# A minibinder on the basic face of a DUF3489 protein

The binder covers a largely positive surface on a DUF3489 domain-containing protein from Hyphomonadaceae. Arginines project from a helix and a nearby strand, flanked by a histidine, a loop lysine and small hydrophobic patches. All structures and binding effects described here are computed, and none is measured at the bench.

Target sequence: MTDQHTIDAPRDGTKEARLVAALTGKGQTLKHLSNLLAWQPHTVRAAMTRLRKRGYVIDRIAKTEKSAARFKLRGDKA

Starting binder, 74 residues: MNEFMRENEGKIEEALKTLDSDQQETFLEALKSESFEVAKIVYESFVAEGASPLALSVLEDRMRYLARKYGLNQ

The predicted pose of the binder on its target:
Amino acid sequence: MTDQHTIDAPRDGTKEARLVAALTGKGQTLKHLSNLLAWQPHTVRAAMTRLRKRGYVIDRIAKTEKSAARFKLRGDKA
Amino acid sequence: MNEFMRENEGKIEEALKTLDSDQQETFLEALKSESFEVAKIVYESFVAEGASPLALSVLEDRMRYLARKYGLNQ
Repeated sequence: MTDQHTIDAPRDGTKEARLVAALTGKGQTLKHLSNLLAWQPHTVRAAMTRLRKRGYVIDRIAKTEKSAARFKLRGDKA
Repeated sequence: MNEFMRENEGKIEEALKTLDSDQQETFLEALKSESFEVAKIVYESFVAEGASPLALSVLEDRMRYLARKYGLNQ
């Protein structure tokens, strides 16, 4: 496995890299992301907008009775 | 409650009915913020999320209000 990036990925150790990691898998609610990163909700949204501009696809998964809406990276299905 | 929110209370109440709780929280944050950039970031995020035209219209009104208030030019 190589460290090649087909998307403009953020550098390891940055806050944006932490956001990418947090969005991987089943996804996170905005509140959880805000708490996890110690960011205001609009700061999280700004970072997601920057990730979208880098080529990431971020899905919003609708809320259920048990969970608020979540945001998730569409994996590497390219 | 700021001047924009008082002047647009009815439209804001209707827009809130179209939003999920996480969107409502961020929507209100954008309307309370005096930052054009915060309003724009939330607007762009809501476009990506497919938010209702009503909610987008309120955010556009807020952006326009802040641009006028602070002399910003797009």

The binder engages mainly through helices 2 and 3. Its D22 and E49 form salt bridges with target R45 and R60, while its T26, S45 and F46 gather around target R45. Each variant is compared with the baseline, the best design so far.

## 1. D20→Q + V38→L + I41→Y

D20→Q + V38→L + I41→Y scores far below the starting baseline. Originally, binder D20 pairs with target R60, V38 rests on target H42, and I41 lies against target R45 and A46. The variant has no reliable binding pose. Lost charge, added bulk or both could be responsible.

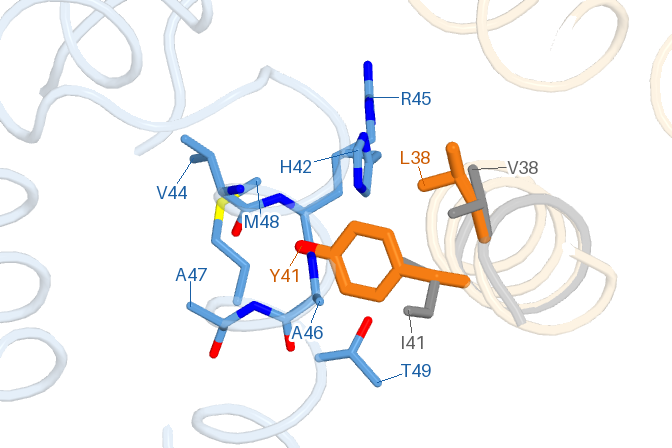
I41→Y and V38→L overlaid on the baseline pose, with old side chains gray, new ones orange and target residues, including H42, R45 and A46, blue. Throughout, dashed lines are the polar contacts of just the one model drawn; the text counts only contacts that most of the models share.

## 2. E29→M

E29→M is predicted to be very harmful. Binder E29 lies against target H42 and hydrogen-bonds to it, whereas the methionine variant cannot be placed with confidence. This edge of the site may prefer a polar or acidic partner.

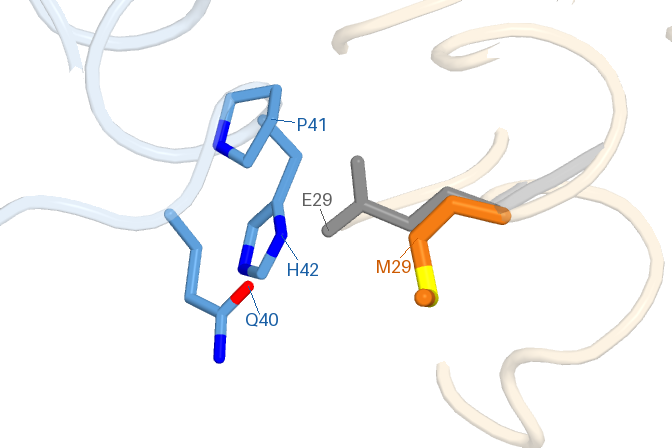
E29→M overlaid on the baseline pose beside target Q40, P41 and H42.

## 3. S45→N

S45→N is expected to hurt greatly. Binder S45 nestles against target R45 and shares a hydrogen bond with it; with asparagine, no dependable pose emerges. An amide can also hydrogen-bond, so polarity alone seems insufficient in this setting.

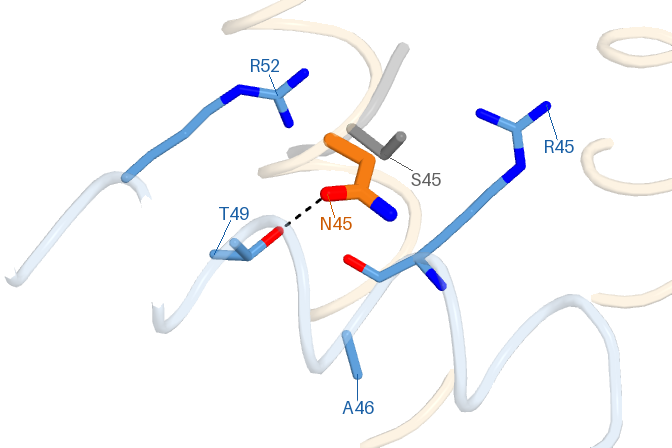
S45→N near target R45, A46, T49 and R52.

## 4. S21→D + D22→E + A48→D

S21→D + D22→E + A48→D scores far above the baseline and replaces it. Binder position 21, previously without a steady partner, gains a salt bridge to target K63, and E22 retains the bridges to target R45 and R60. Where alanine simply touched target R52, binder D48 adds a salt bridge to it and a hydrogen bond to target T49.

The new charge pairs plausibly outweigh the hydrogen bonds lost from binder T26 and E29, although no single mutation can be credited.

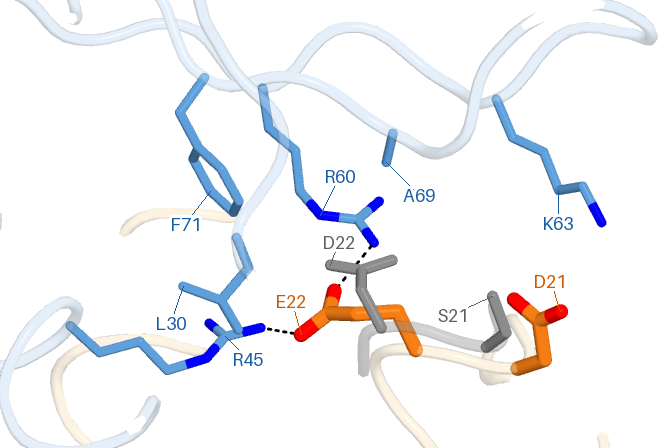
D22→E and S21→D with target L30, R45, R60 and K63.

## 5. A51→V

A51→V is predicted to be helpful and is carried forward. Neither alanine nor valine at this binder loop position touches the target consistently, so the contacts do not explain the gain.

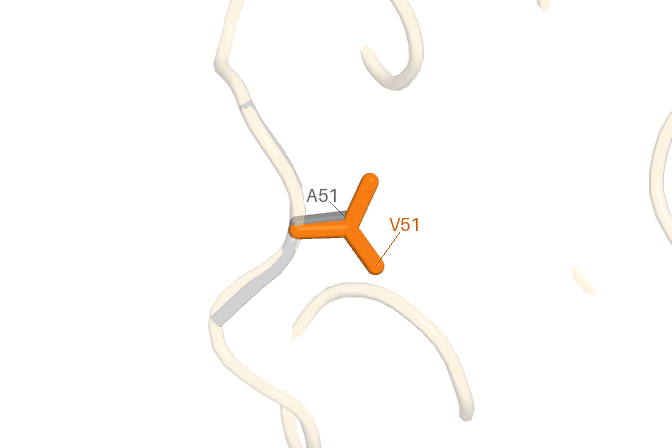
A51→V, with no target residue near enough to draw.

## 6. D21→E + E44→I + S45→E

D21→E + E44→I + S45→E is expected to hurt substantially. Binder position 21 loses its bridge to target K63, and position 44 still only grazes target T49. Binder E45 gains salt bridges to target R45 and R52 and a hydrogen bond to T49. These additions may fail to repay the lost lysine pairing or the cost of burying another carboxylate.

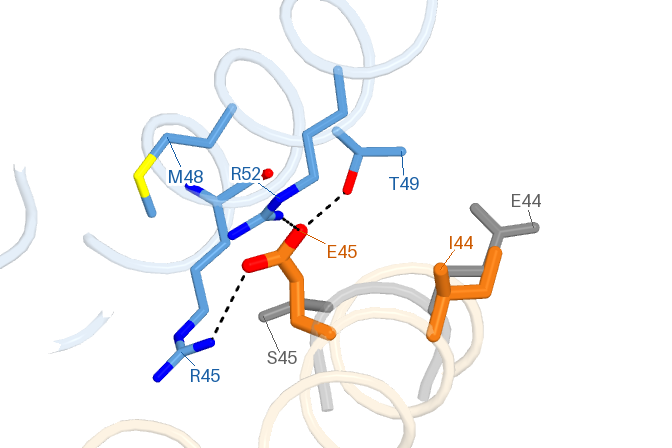
S45→E and E44→I facing target R45, T49 and R52.

## 7. E22→D + F46→H

E22→D + F46→H scores below the baseline. The shorter acid keeps its contacts with target L30, R45 and R60, but histidine only brushes target R45, which phenylalanine pressed against. Reduced packing is a possible cause, even though binder T26 regains its hydrogen bond to that arginine.

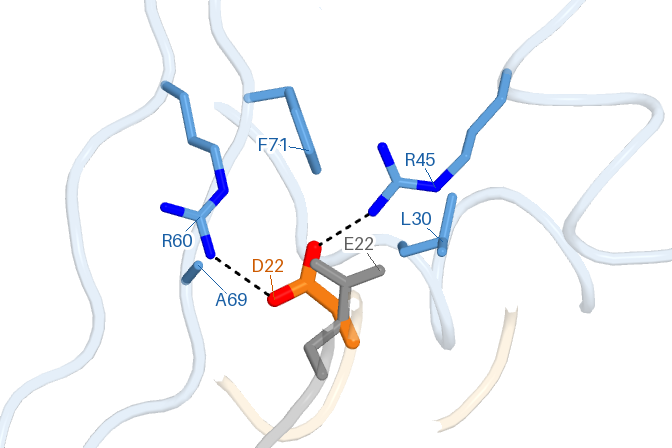
E22→D among target L30, R45, R60 and F71.

## 8. Q23→K + E44→K + D48→P

Q23→K + E44→K + D48→P is predicted to be strongly harmful. In the baseline, binder Q23 leans on target R60, E44 skims target T49, and D48 bridges to target R52. The variant's placement is uncertain. Lysines may be repelled by this basic surface, while proline removes an acid and could distort helix 3.

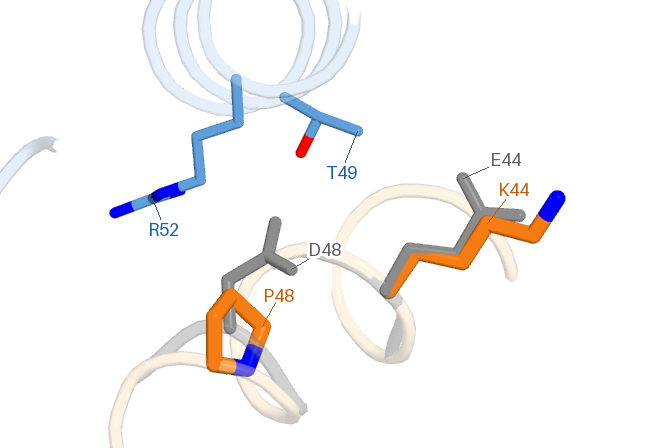
D48→P and E44→K overlaid on the baseline pose near target T49 and R52.

## 9. E22→Y + E25→D + F46→E

Together, E22→Y + E25→D + F46→E score far below the baseline. The binder gives up an acid bridging target R45 and R60 and a ring resting on R45, and it finds no convincing pose. Those losses probably matter more than shortening binder E25, which hardly reaches target K31.

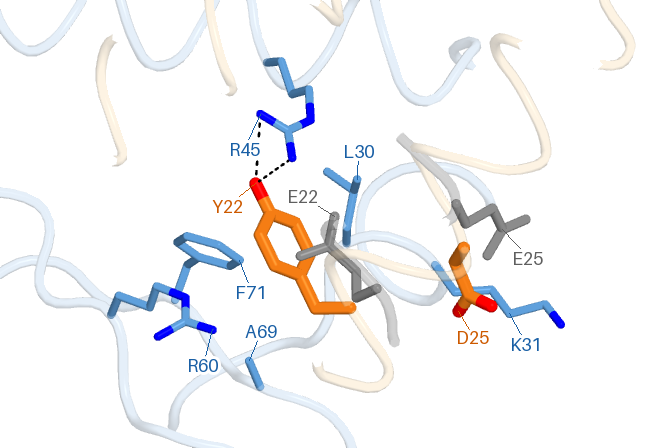
E22→Y and E25→D beside target L30, K31, R45 and R60.

## 10. E22→W + S45→T

E22→W + S45→T is expected to hurt badly. Both original residues engage target R45, and the variant has no trustworthy pose. Tryptophan cannot supply glutamate's salt bridges, while threonine keeps a hydroxyl but adds a methyl branch that may fit poorly.

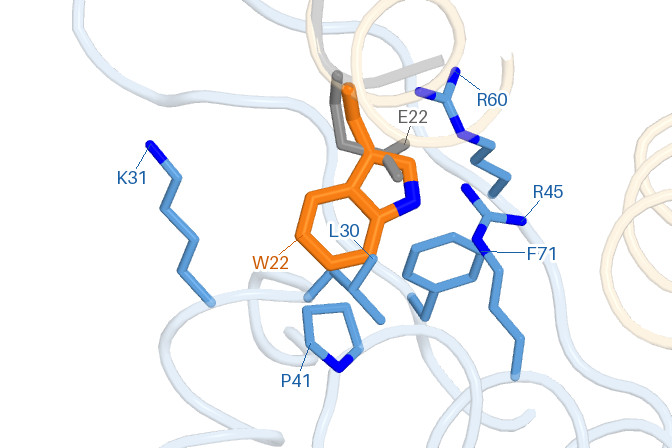
E22→W overlaid on the baseline pose among target L30, P41, R45 and R60.

## 11. S45→T + F46→Y

S45→T + F46→Y is predicted to be highly harmful. Binder S45 and F46 both sit against target R45, and although each grows by only a small group, the binding mode becomes uncertain. Packing around this arginine appears sensitive to shape, but the two effects cannot be separated.

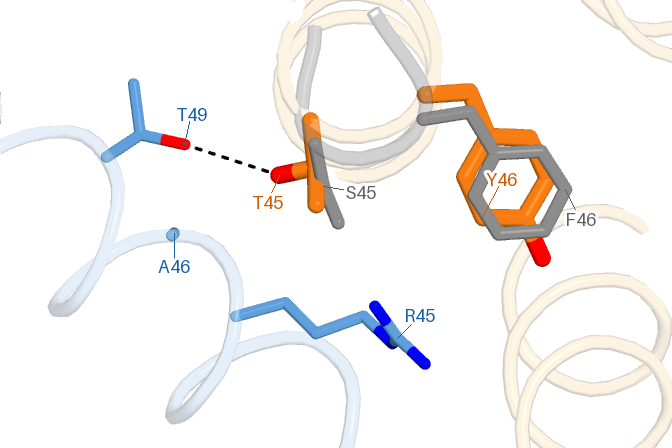
S45→T and F46→Y next to target R45, A46 and T49.

## 12. E22→A + T26→A + F46→M

E22→A + T26→A + F46→M scores far below the baseline. All three original binder residues contact target R45, and E22 also reaches target R60 and L30. No clear pose remains, possibly because the arginine loses charge pairing and packing at once.

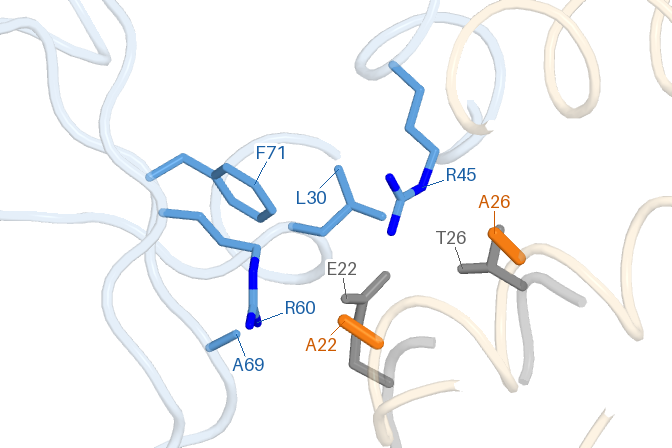
E22→A and T26→A with target L30, R45 and R60.

## 13. E44→R + D48→Y

E44→R + D48→Y is predicted to be harmless, about level with the baseline, which is retained. Binder position 44 trades a glancing contact with target T49 for a positive charge near target K53. Binder Y48 lies against target R52 without aspartate's salt bridge or its hydrogen bond to T49. Aromatic packing on the arginine may compensate.

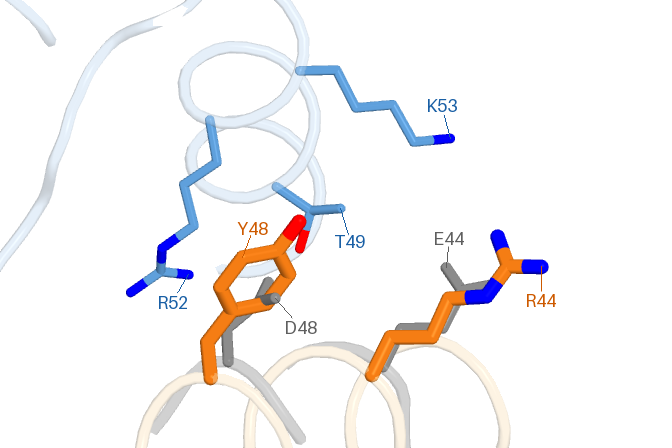
D48→Y and E44→R facing target T49, R52 and K53.

## 14. D21→E + V42→Y + E49→Y

D21→E + V42→Y + E49→Y is expected to hurt severely. Binder E49 normally bridges target R45 and R60 and touches target F71, D21 pairs with target K63, and V42 just reaches target H42. The variant cannot be positioned reliably. Losing the central acid is a likely contributor, though the other mutations may share the blame.

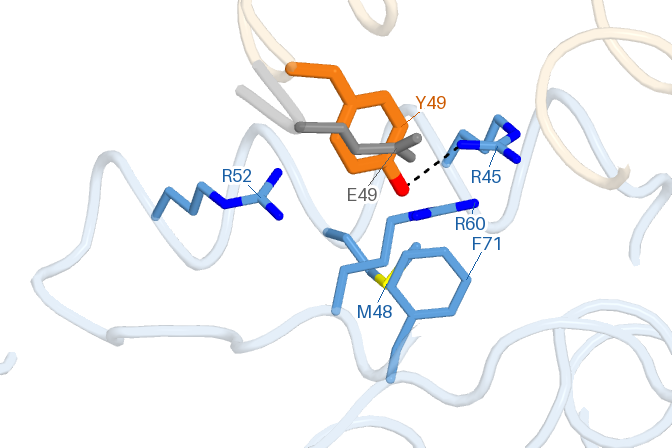
E49→Y among target R45, R52, R60 and F71.

## 15. S45→N + F46→Y + D48→F

S45→N + F46→Y + D48→F scores below the baseline. Binder N45 keeps a hydrogen bond to target R45 and adds bonds to its backbone and to target T49, so asparagine can be accommodated in this combination. However, binder Y46 makes only slight contact with target R45, and F48 meets target R52 without a salt bridge. The extra hydrogen bonds may not offset these changes.

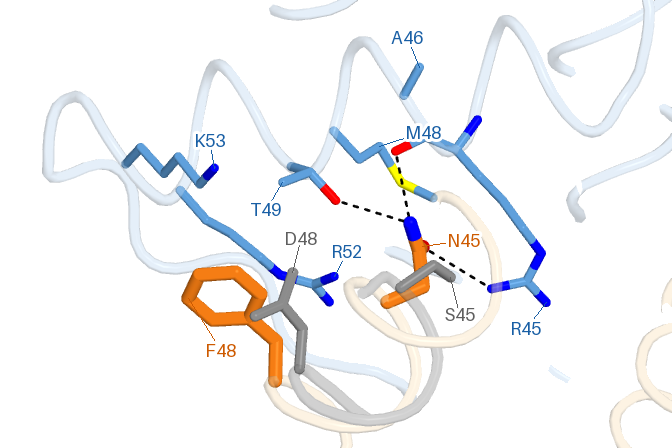
S45→N and D48→F near target R45, T49 and R52.

## 16. T26→S + I41→S

T26→S + I41→S is expected to help and joins the baseline. Binder S26 adds a hydrogen bond to target R45, which threonine only rested against in the preceding baseline. Binder S41 keeps isoleucine's contact with target A46 but releases target H42. Small polar residues may sit more comfortably here, though either mutation could account for the gain.

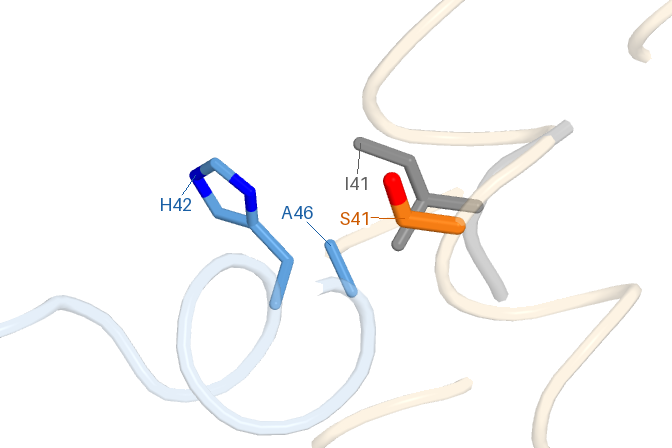
I41→S beside target H42 and A46.

## The resulting design

Variant 16 is the best overall and scores far above the start. It carries S21→D + D22→E + T26→S + I41→S + A48→D + A51→V, and its interface is predicted with confidence.

Final binder: MNEFMRENEGKIEEALKTLDDEQQESFLEALKSESFEVAKSVYESFVDEGVSPLALSVLEDRMRYLARKYGLNQ

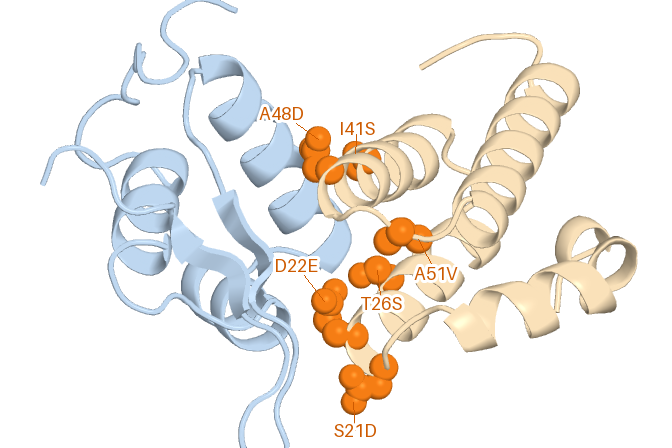
The final complex, with the target pale blue, the binder pale orange and side chains that differ from the start as orange spheres.

## What this target wants

The predictions favor acids that meet the target's basic side chains. Binder E22 and E49 both bridge target R45 and R60, while binder D20, D21 and D48 pair with target R60, K63 and R52, respectively. Position 48 looks more permissive, accepting tyrosine alongside E44→R.

Around target R45, the favored binder residues are small hydrogen-bonding serines at 26 and 45 and phenylalanine at 46. The preferred design also keeps E29 and V38 against target H42, places serine at 41 against target A46, and has valine at loop position 51.

The predictions argue against asparagine alone at binder position 45 and methionine at 29. Combined mutations suggest, less directly, avoiding other enlargements at 45, replacing F46, lengthening D21, adding bulk at 41, or removing the acids at 20, 22 or 49. Even on this positive surface, an added salt bridge does not guarantee better predicted binding.